Researcher: The target is a DUF2171 domain-containing protein from Acetobacteraceae: MSGMQDQITEHMEVVGSCGNHVGTVDHLEGERIKLTRNDDPDGGRHHHYLPVSAVASVEGGRVVLSMNHLDALKARTM

The starting antibody Fv is: VH: EVQLQQSGPELVKPGASVKMSCKASGYIFTHHDMNWVKQSHGKSLEWIGRILTKSGSTFYNQKFKGKATLTVDKSSRTAHMELRSLTSADSALYFCVRFVGYEEENEGYWGQGTTVTVSS VL: DILLTQSPAILSVSPGERVSFSCRASQSVSNMLHWYQQRTNGSPRLVIKYATTLVSGIPSRFSGSGSGTDFTLSINSVESEDIADYYCQQEDVVPLTFGGGTKLEIK

In silico complex, binder last:
Amino acid sequence: MSGMQDQITEHMEVVGSCGNHVGTVDHLEGERIKLTRNDDPDGGRHHHYLPVSAVASVEGGRVVLSMNHLDALKARTM
Amino acid sequence: EVQLQQSGPELVKPGASVKMSCKASGYIFTHHDMNWVKQSHGKSLEWIGRILTKSGSTFYNQKFKGKATLTVDKSSRTAHMELRSLTSADSALYFCVRFVGYEEENEGYWGQGTTVTVSS
Amino acid sequence: DILLTQSPAILSVSPGERVSFSCRASQSVSNMLHWYQQRTNGSPRLVIKYATTLVSGIPSRFSGSGSGTDFTLSINSVESEDIADYYCQQEDVVPLTFGGGTKLEIK
């Protein structure tokens, strides 16, 4: 994870291992990635979070997760 | 009804480029990503890449990086794929595809295909 | 890349027989596996999505089973309109990949 966390910055797109959209990085909060509310299926009421441990790579300004987008959506927390 | 209408067949020389189109209708274009698939010799299917139609962001199969370029024109609801530096190995049938979603209504849709023939 | 191996390459059966198509993944793709039918000169058509879900408009004689690495498409009573190539496709991890296909023939 060293170096990978340093590459995760505001506005980066977050995609699943399948390449499908999951969300957009707001910022890091400790070991969690806070996602913007604009991509939130509940109408933007709450920020959702993904653990940094779910990140497989950072490529071309995108955060690529180790799980497909459907599993990622289930793994999000508030 | 969902339709993906692709541009007509292309006969091209080695070394040339070709740009084909895929016009979508019957759904909100920016709500679904567009994928492209190559079918060689009528059997082998290979995923080329995906473009997120809302953002224009692309994912390519590494095999096709440098070969294929995916773009979208939201105003005309059209996705494009350009293939460059064509060789005989690029002769194939190319599909645009809206892949299936988990929702009951999202059953996946394929264009009719664009045949590319590269002849020396 | 996830390799999808379909076997056999050709299935030759009589009308009314049950037939099964095999797809094996080189690593788990959970339930992110789809089955397509492609008739001669046609585009692929989705038959089964997410391993087991029958697509709307597909005859109920088609079914899918499996998860992880081993998947099966079945037709419980083959009809002449089922003559086609059948492909599995995984959607779990890019690059998305397809099996090599199984051709269904009717004797």

How does it sit?

Modeller: Every structure and binding change here is a computational prediction, not an observation. Numbering runs sequentially along each chain.

CDR-H2 and CDR-L3 meet the target's Ser17–Asn20 loop. Heavy-chain Arg50 hydrogen-bonds to Cys18 and Asn20, while light-chain positions 91–94 contact Ser17, Cys18, Asn20 and Asn68. Heavy-chain positions 57–59 reach the target's Arg62, and heavy-chain Tyr102 and light-chain Met32 rest against its helical Leu70.

Researcher: True or false: heavy-chain L52M/T58I/F59Y weakens binding.

Modeller: False; predicted binding barely shifts. In CDR-H2, Met52 packs against the target's Glu13, which leucine only grazed, and Ile58 keeps the backbone hydrogen bond to Arg62. Tyr59 loses phenylalanine's contact with the target's Val15. Individual effects could be cancelling, and the starting design remains the reference.

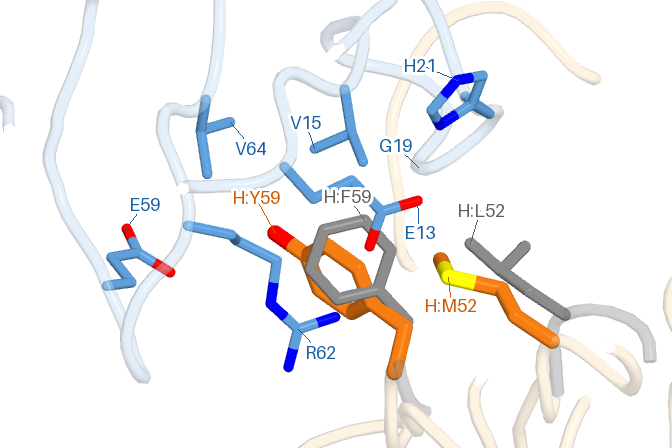
Heavy-chain F59Y and L52M near the target's Glu13, Val15, Gly19 and Arg62, with old side chains gray, new ones orange and target residues blue. Here and below, any dashes link polar atoms that lie close in one sampled model; the discussion ignores those that don't recur across predictions.

Researcher: Should heavy-chain D33Q/S57N with light-chain D92G go into the affinity-maturation round?

Modeller: No; it is predicted to undermine binding severely. Originally, heavy-chain Asp33 brushes the target's Asn20, heavy-chain Ser57 bonds to Arg62, and light-chain Asp92 bonds to Ser17 and Asn68. The variant has no reliable pose. Glycine cannot supply a side-chain bond to Asn68, but no single mutation can be blamed.

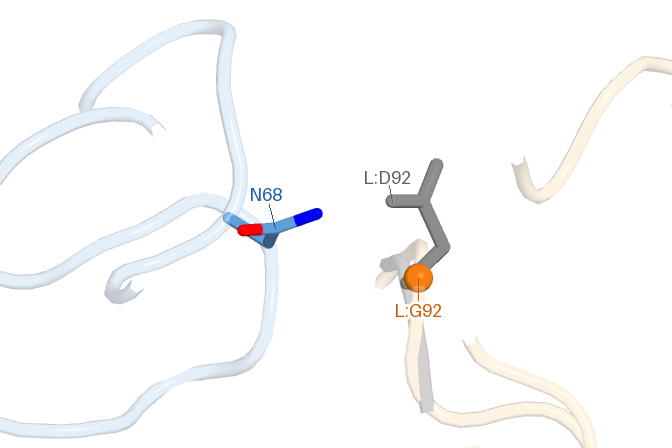
Light-chain D92G beside the target's Asn68, overlaid on the reference pose.

Researcher: Does light-chain V94R favour binding or disfavour it?

Modeller: Disfavours it, in the prediction. Val94 in CDR-L3 pairs backbone to backbone with the target's Ser17 and packs against Cys18. With arginine the pose is uncertain; a long, charged side chain may fit poorly so close to the loop.

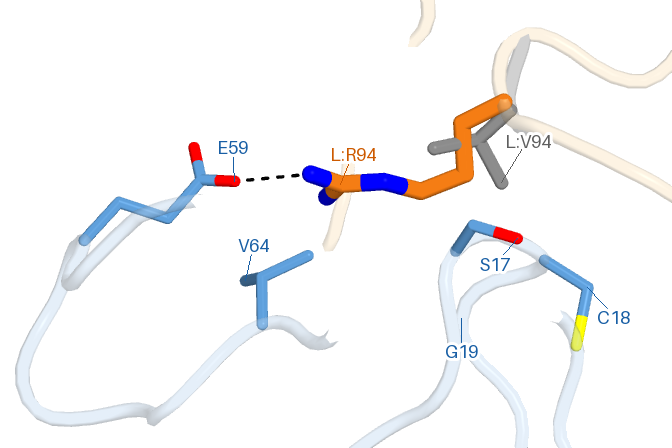
Light-chain V94R with the target's Ser17, Cys18, Gly19, Glu59 and Val64.

Researcher: What is your best estimate for light-chain V94Y: does it strengthen, weaken or preserve binding?

Modeller: Weakens it greatly, by this estimate. Again no dependable pose emerges. The ring is probably too bulky for valine's place against the target's Ser17 and Cys18.

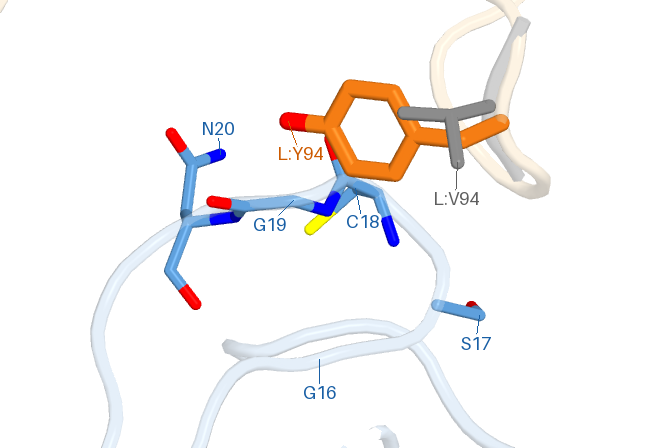
Light-chain V94Y beside the target's Gly16–Asn20 stretch, overlaid on the reference pose.

Researcher: Is binding gained or reduced with light-chain D92N?

Modeller: Gained, the model predicts. Asn92 keeps aspartate's hydrogen bonds to the target's Ser17 and Asn68 and adds a backbone bond to Cys18. Heavy-chain Arg50 also gains a bond to the target's Gly19 backbone. A neutral amide, able to donate as well as accept, may suit this site better than a carboxylate. This becomes the reference.

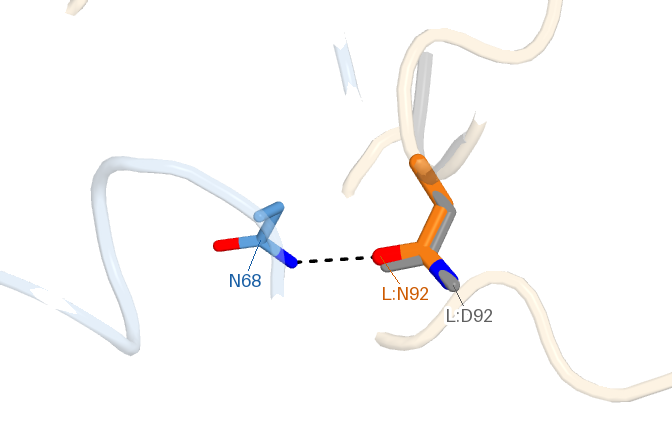
Light-chain D92N beside the target's Asn68.

Researcher: True or false: heavy-chain R50Y makes a weaker binder.

Modeller: True; it is predicted to be far weaker. Arg50 bonds to the target's Asn20 and the backbones of Cys18 and Gly19, while lying against Gly19. Tyrosine cannot offer arginine's several hydrogen-bond donors, which may explain why the variant finds no convincing pose.

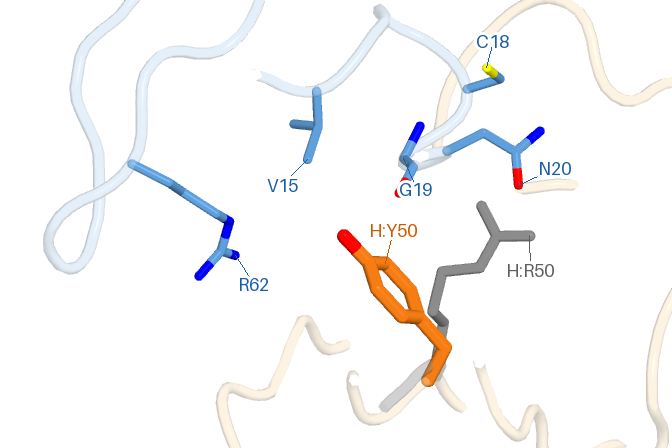
Heavy-chain R50Y near the target's Cys18, Gly19 and Asn20, overlaid on the reference pose.

Researcher: Should light-chain N92T go into the maturation round?

Modeller: No; predicted binding falls sharply. Threonine retains the backbone bonds to the target's Ser17 and Cys18 but loses the bond to Asn68, probably because its hydroxyl has less reach. Backbone contacts alone seem insufficient here.

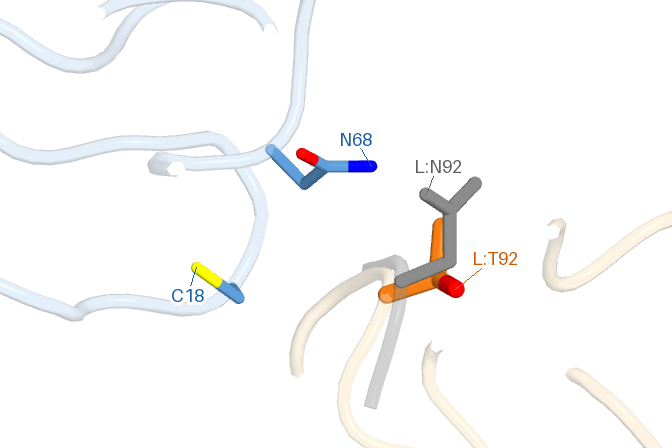
Light-chain N92T with the target's Cys18 and Asn68.

Researcher: Does heavy-chain D33S/G101D with light-chain S30K favour binding or disfavour it?

Modeller: Strongly favours it, as modelled. In CDR-L1, Ser30 only skimmed the target's Asn68, whereas Lys30 forms a salt bridge with Asp71 on the helix. Heavy-chain position 33 goes from no stable contact to grazing the target's Asn20, and position 101 has none before or after. Heavy-chain Arg50 loses its Gly19 hydrogen bond. The salt bridge is a plausible cause, but its contribution is not isolated. All three mutations enter the reference.

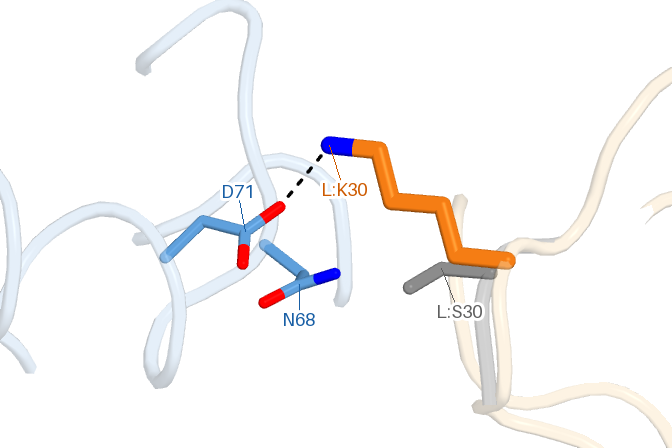
Light-chain S30K with the target's Asn68 and Asp71.

Researcher: Would you estimate that light-chain V94I strengthens, weakens or preserves binding?

Modeller: Preserves it, by this estimate. Isoleucine keeps both the backbone bond to the target's Ser17 and the packing against Cys18. Like valine, it branches at the beta carbon, which may maintain the local shape. The reference keeps valine.

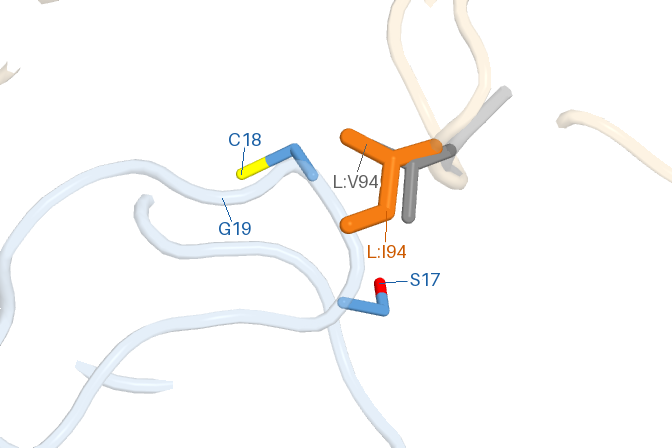
Light-chain V94I with the target's Ser17, Cys18 and Gly19.

Researcher: Is binding gained or reduced with light-chain N92L?

Modeller: Greatly reduced, in the prediction. Leucine holds the backbone bond to the target's Ser17, but its nonpolar side chain cannot bond to Asn68. Neighbouring light-chain Glu91 also loses its bond to the target's Asn20. As with threonine, the missing Asn68 link looks important.

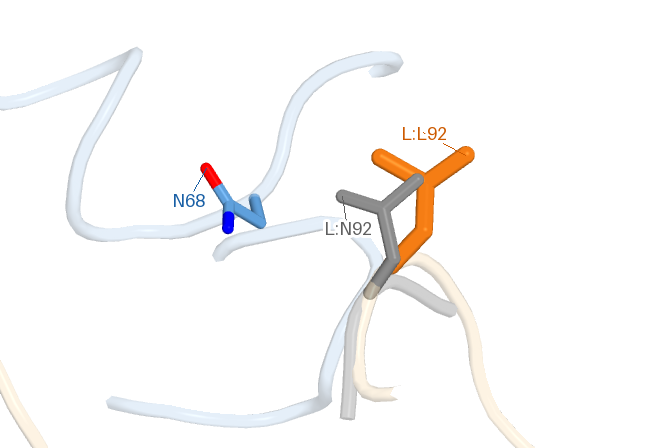
Light-chain N92L beside the target's Asn68.

Researcher: True or false: heavy-chain F59Y on its own weakens binding.

Modeller: True, according to the model. Both rings pack against the target's Val15, Gly19 and Arg62, so the contacts do not explain the drop. The added hydroxyl may be unwelcome there, although the earlier combination containing it was roughly neutral.

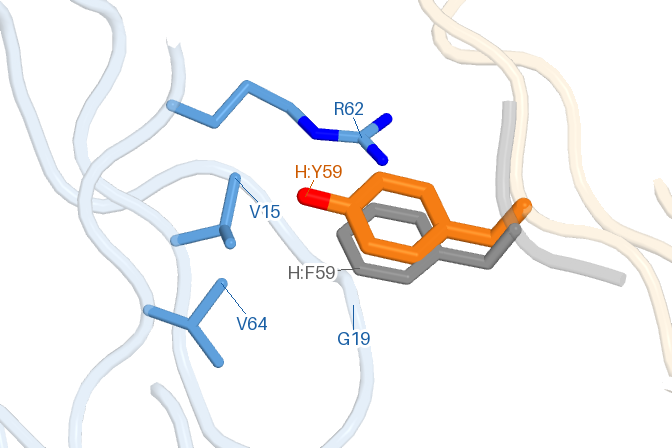
Heavy-chain F59Y with the target's Val15, Gly19, Arg62 and Val64.

Researcher: Should light-chain V93Q go into the maturation round?

Modeller: Optional; predicted binding seems unaffected. Glutamine rests against the target's Ser17 as valine does, suggesting that this CDR-L3 position tolerates a longer, polar side chain. The reference is unchanged.

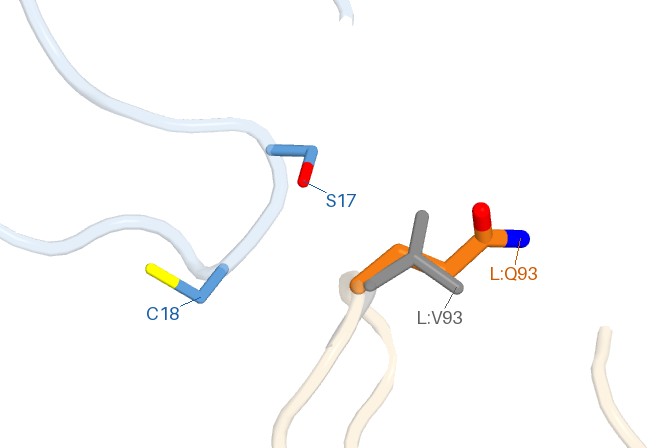
Light-chain V93Q with the target's Ser17 and Cys18.

Researcher: Does light-chain V94L favour binding or disfavour it?

Modeller: The prediction disfavours it. Leucine keeps valine's contacts with the target's Ser17 and Cys18 and also reaches Gly19, while heavy-chain Arg50 loses its packing there. Since isoleucine is tolerated, shape probably matters: leucine branches farther out and may crowd the arginine.

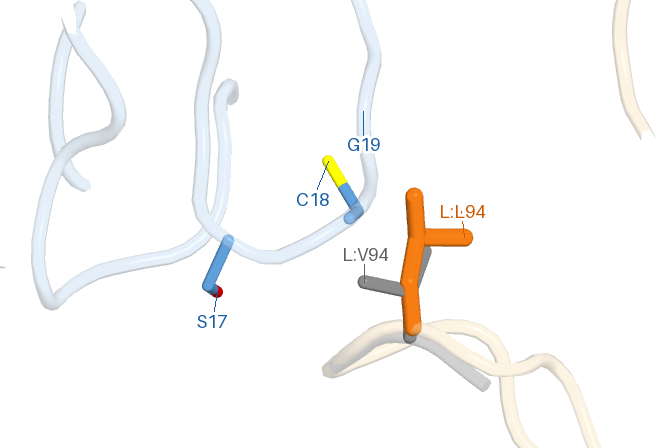
Light-chain V94L with the target's Ser17, Cys18 and Gly19.

Researcher: What is your estimate for heavy-chain E103P: stronger, weaker or the same?

Modeller: Stronger, by this estimate. Glu103 in CDR-H3 hardly reaches the target's Leu73, whereas proline packs against Leu70. Heavy-chain Asp101 gains a hydrogen bond to the target's Asn20 as heavy-chain Arg50 loses its own. Proline plausibly suits the nonpolar leucine and may stiffen CDR-H3. This becomes the reference.

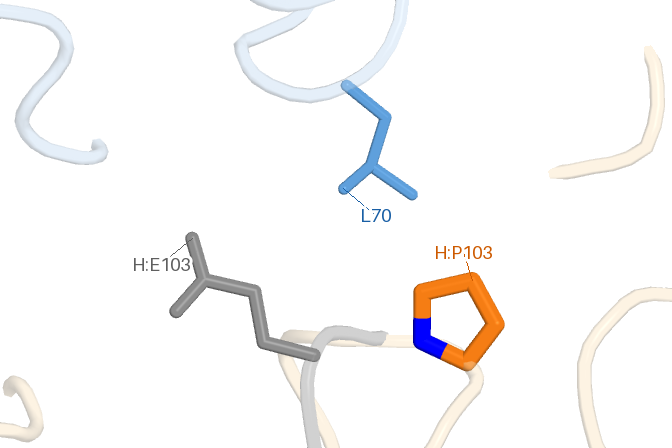
Heavy-chain E103P beside the target's Leu70, with the earlier binder overlaid on the new pose.

Researcher: Is binding gained or reduced with heavy-chain F59L?

Modeller: Reduced, the model predicts. The smaller leucine still touches the target's Gly19 and Arg62 but misses Val15. Heavy-chain Arg50 gives up its Cys18 bond and Gly19 packing for a Gly19 backbone bond and a salt bridge with Glu13. Heavy-chain Ser57 also gains a bond to Glu13, while heavy-chain Ser33 loses one to Asn20. The new polar contacts apparently fail to compensate, so Phe59 stays.

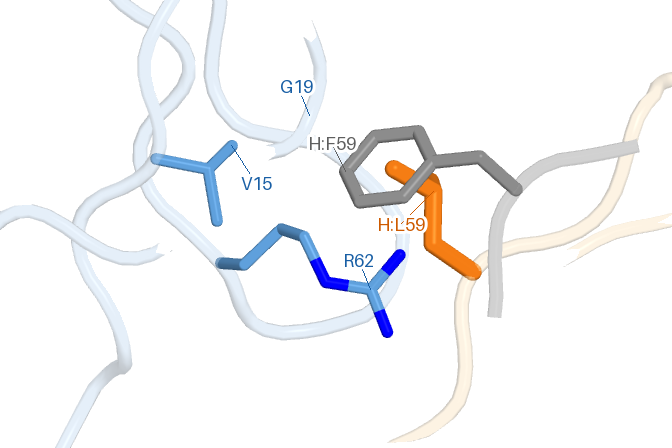
Heavy-chain F59L with the target's Val15, Gly19 and Arg62.

Researcher: Which design comes out best overall?

Modeller: The one carrying heavy-chain D33S/G101D/E103P and light-chain S30K/D92N. It has a confidently modelled interface and is predicted to bind far better than the start: VH: EVQLQQSGPELVKPGASVKMSCKASGYIFTHHSMNWVKQSHGKSLEWIGRILTKSGSTFYNQKFKGKATLTVDKSSRTAHMELRSLTSADSALYFCVRFVDYPEENEGYWGQGTTVTVSS VL: DILLTQSPAILSVSPGERVSFSCRASQSVKNMLHWYQQRTNGSPRLVIKYATTLVSGIPSRFSGSGSGTDFTLSINSVESEDIADYYCQQENVVPLTFGGGTKLEIK

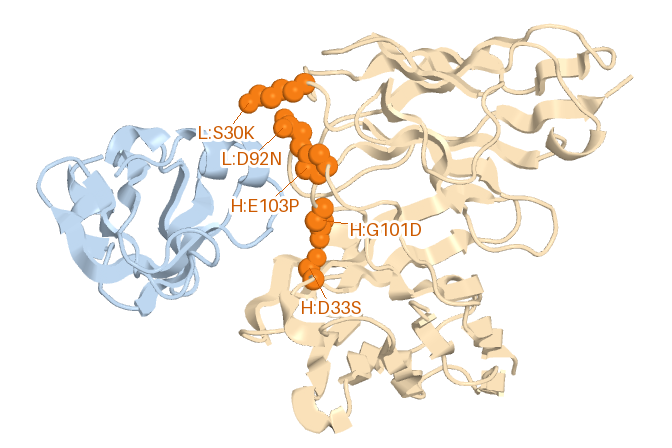
The whole final complex, with the target pale blue, the binder pale orange and side chains that differ from the start as orange spheres.

Researcher: What does this target want from a binder?

Modeller: The predictions favour a close, hydrogen-bonded fit around its Ser17–Asn20 loop. That means arginine at heavy-chain 50, asparagine at light-chain 92 to reach the target's Asn68, and beta-branched valine or isoleucine at light-chain 94. Heavy-chain 59 does best with phenylalanine across the target's Val15, Gly19 and Arg62, while light-chain 93 is more permissive.

At the target's helix, they favour packing around Leu70, with heavy-chain Pro103 joining Tyr102 and light-chain Met32 and Tyr50. Light-chain Lys30 opposite the target's Asp71 is favoured as a set with heavy-chain Ser33 and Asp101, both of which end up bonded to Asn20.

They argue against tyrosine at heavy-chain 50, leucine or tyrosine at heavy-chain 59, side chains at light-chain 92 that lose the Asn68 bond, and arginine, tyrosine or leucine at light-chain 94.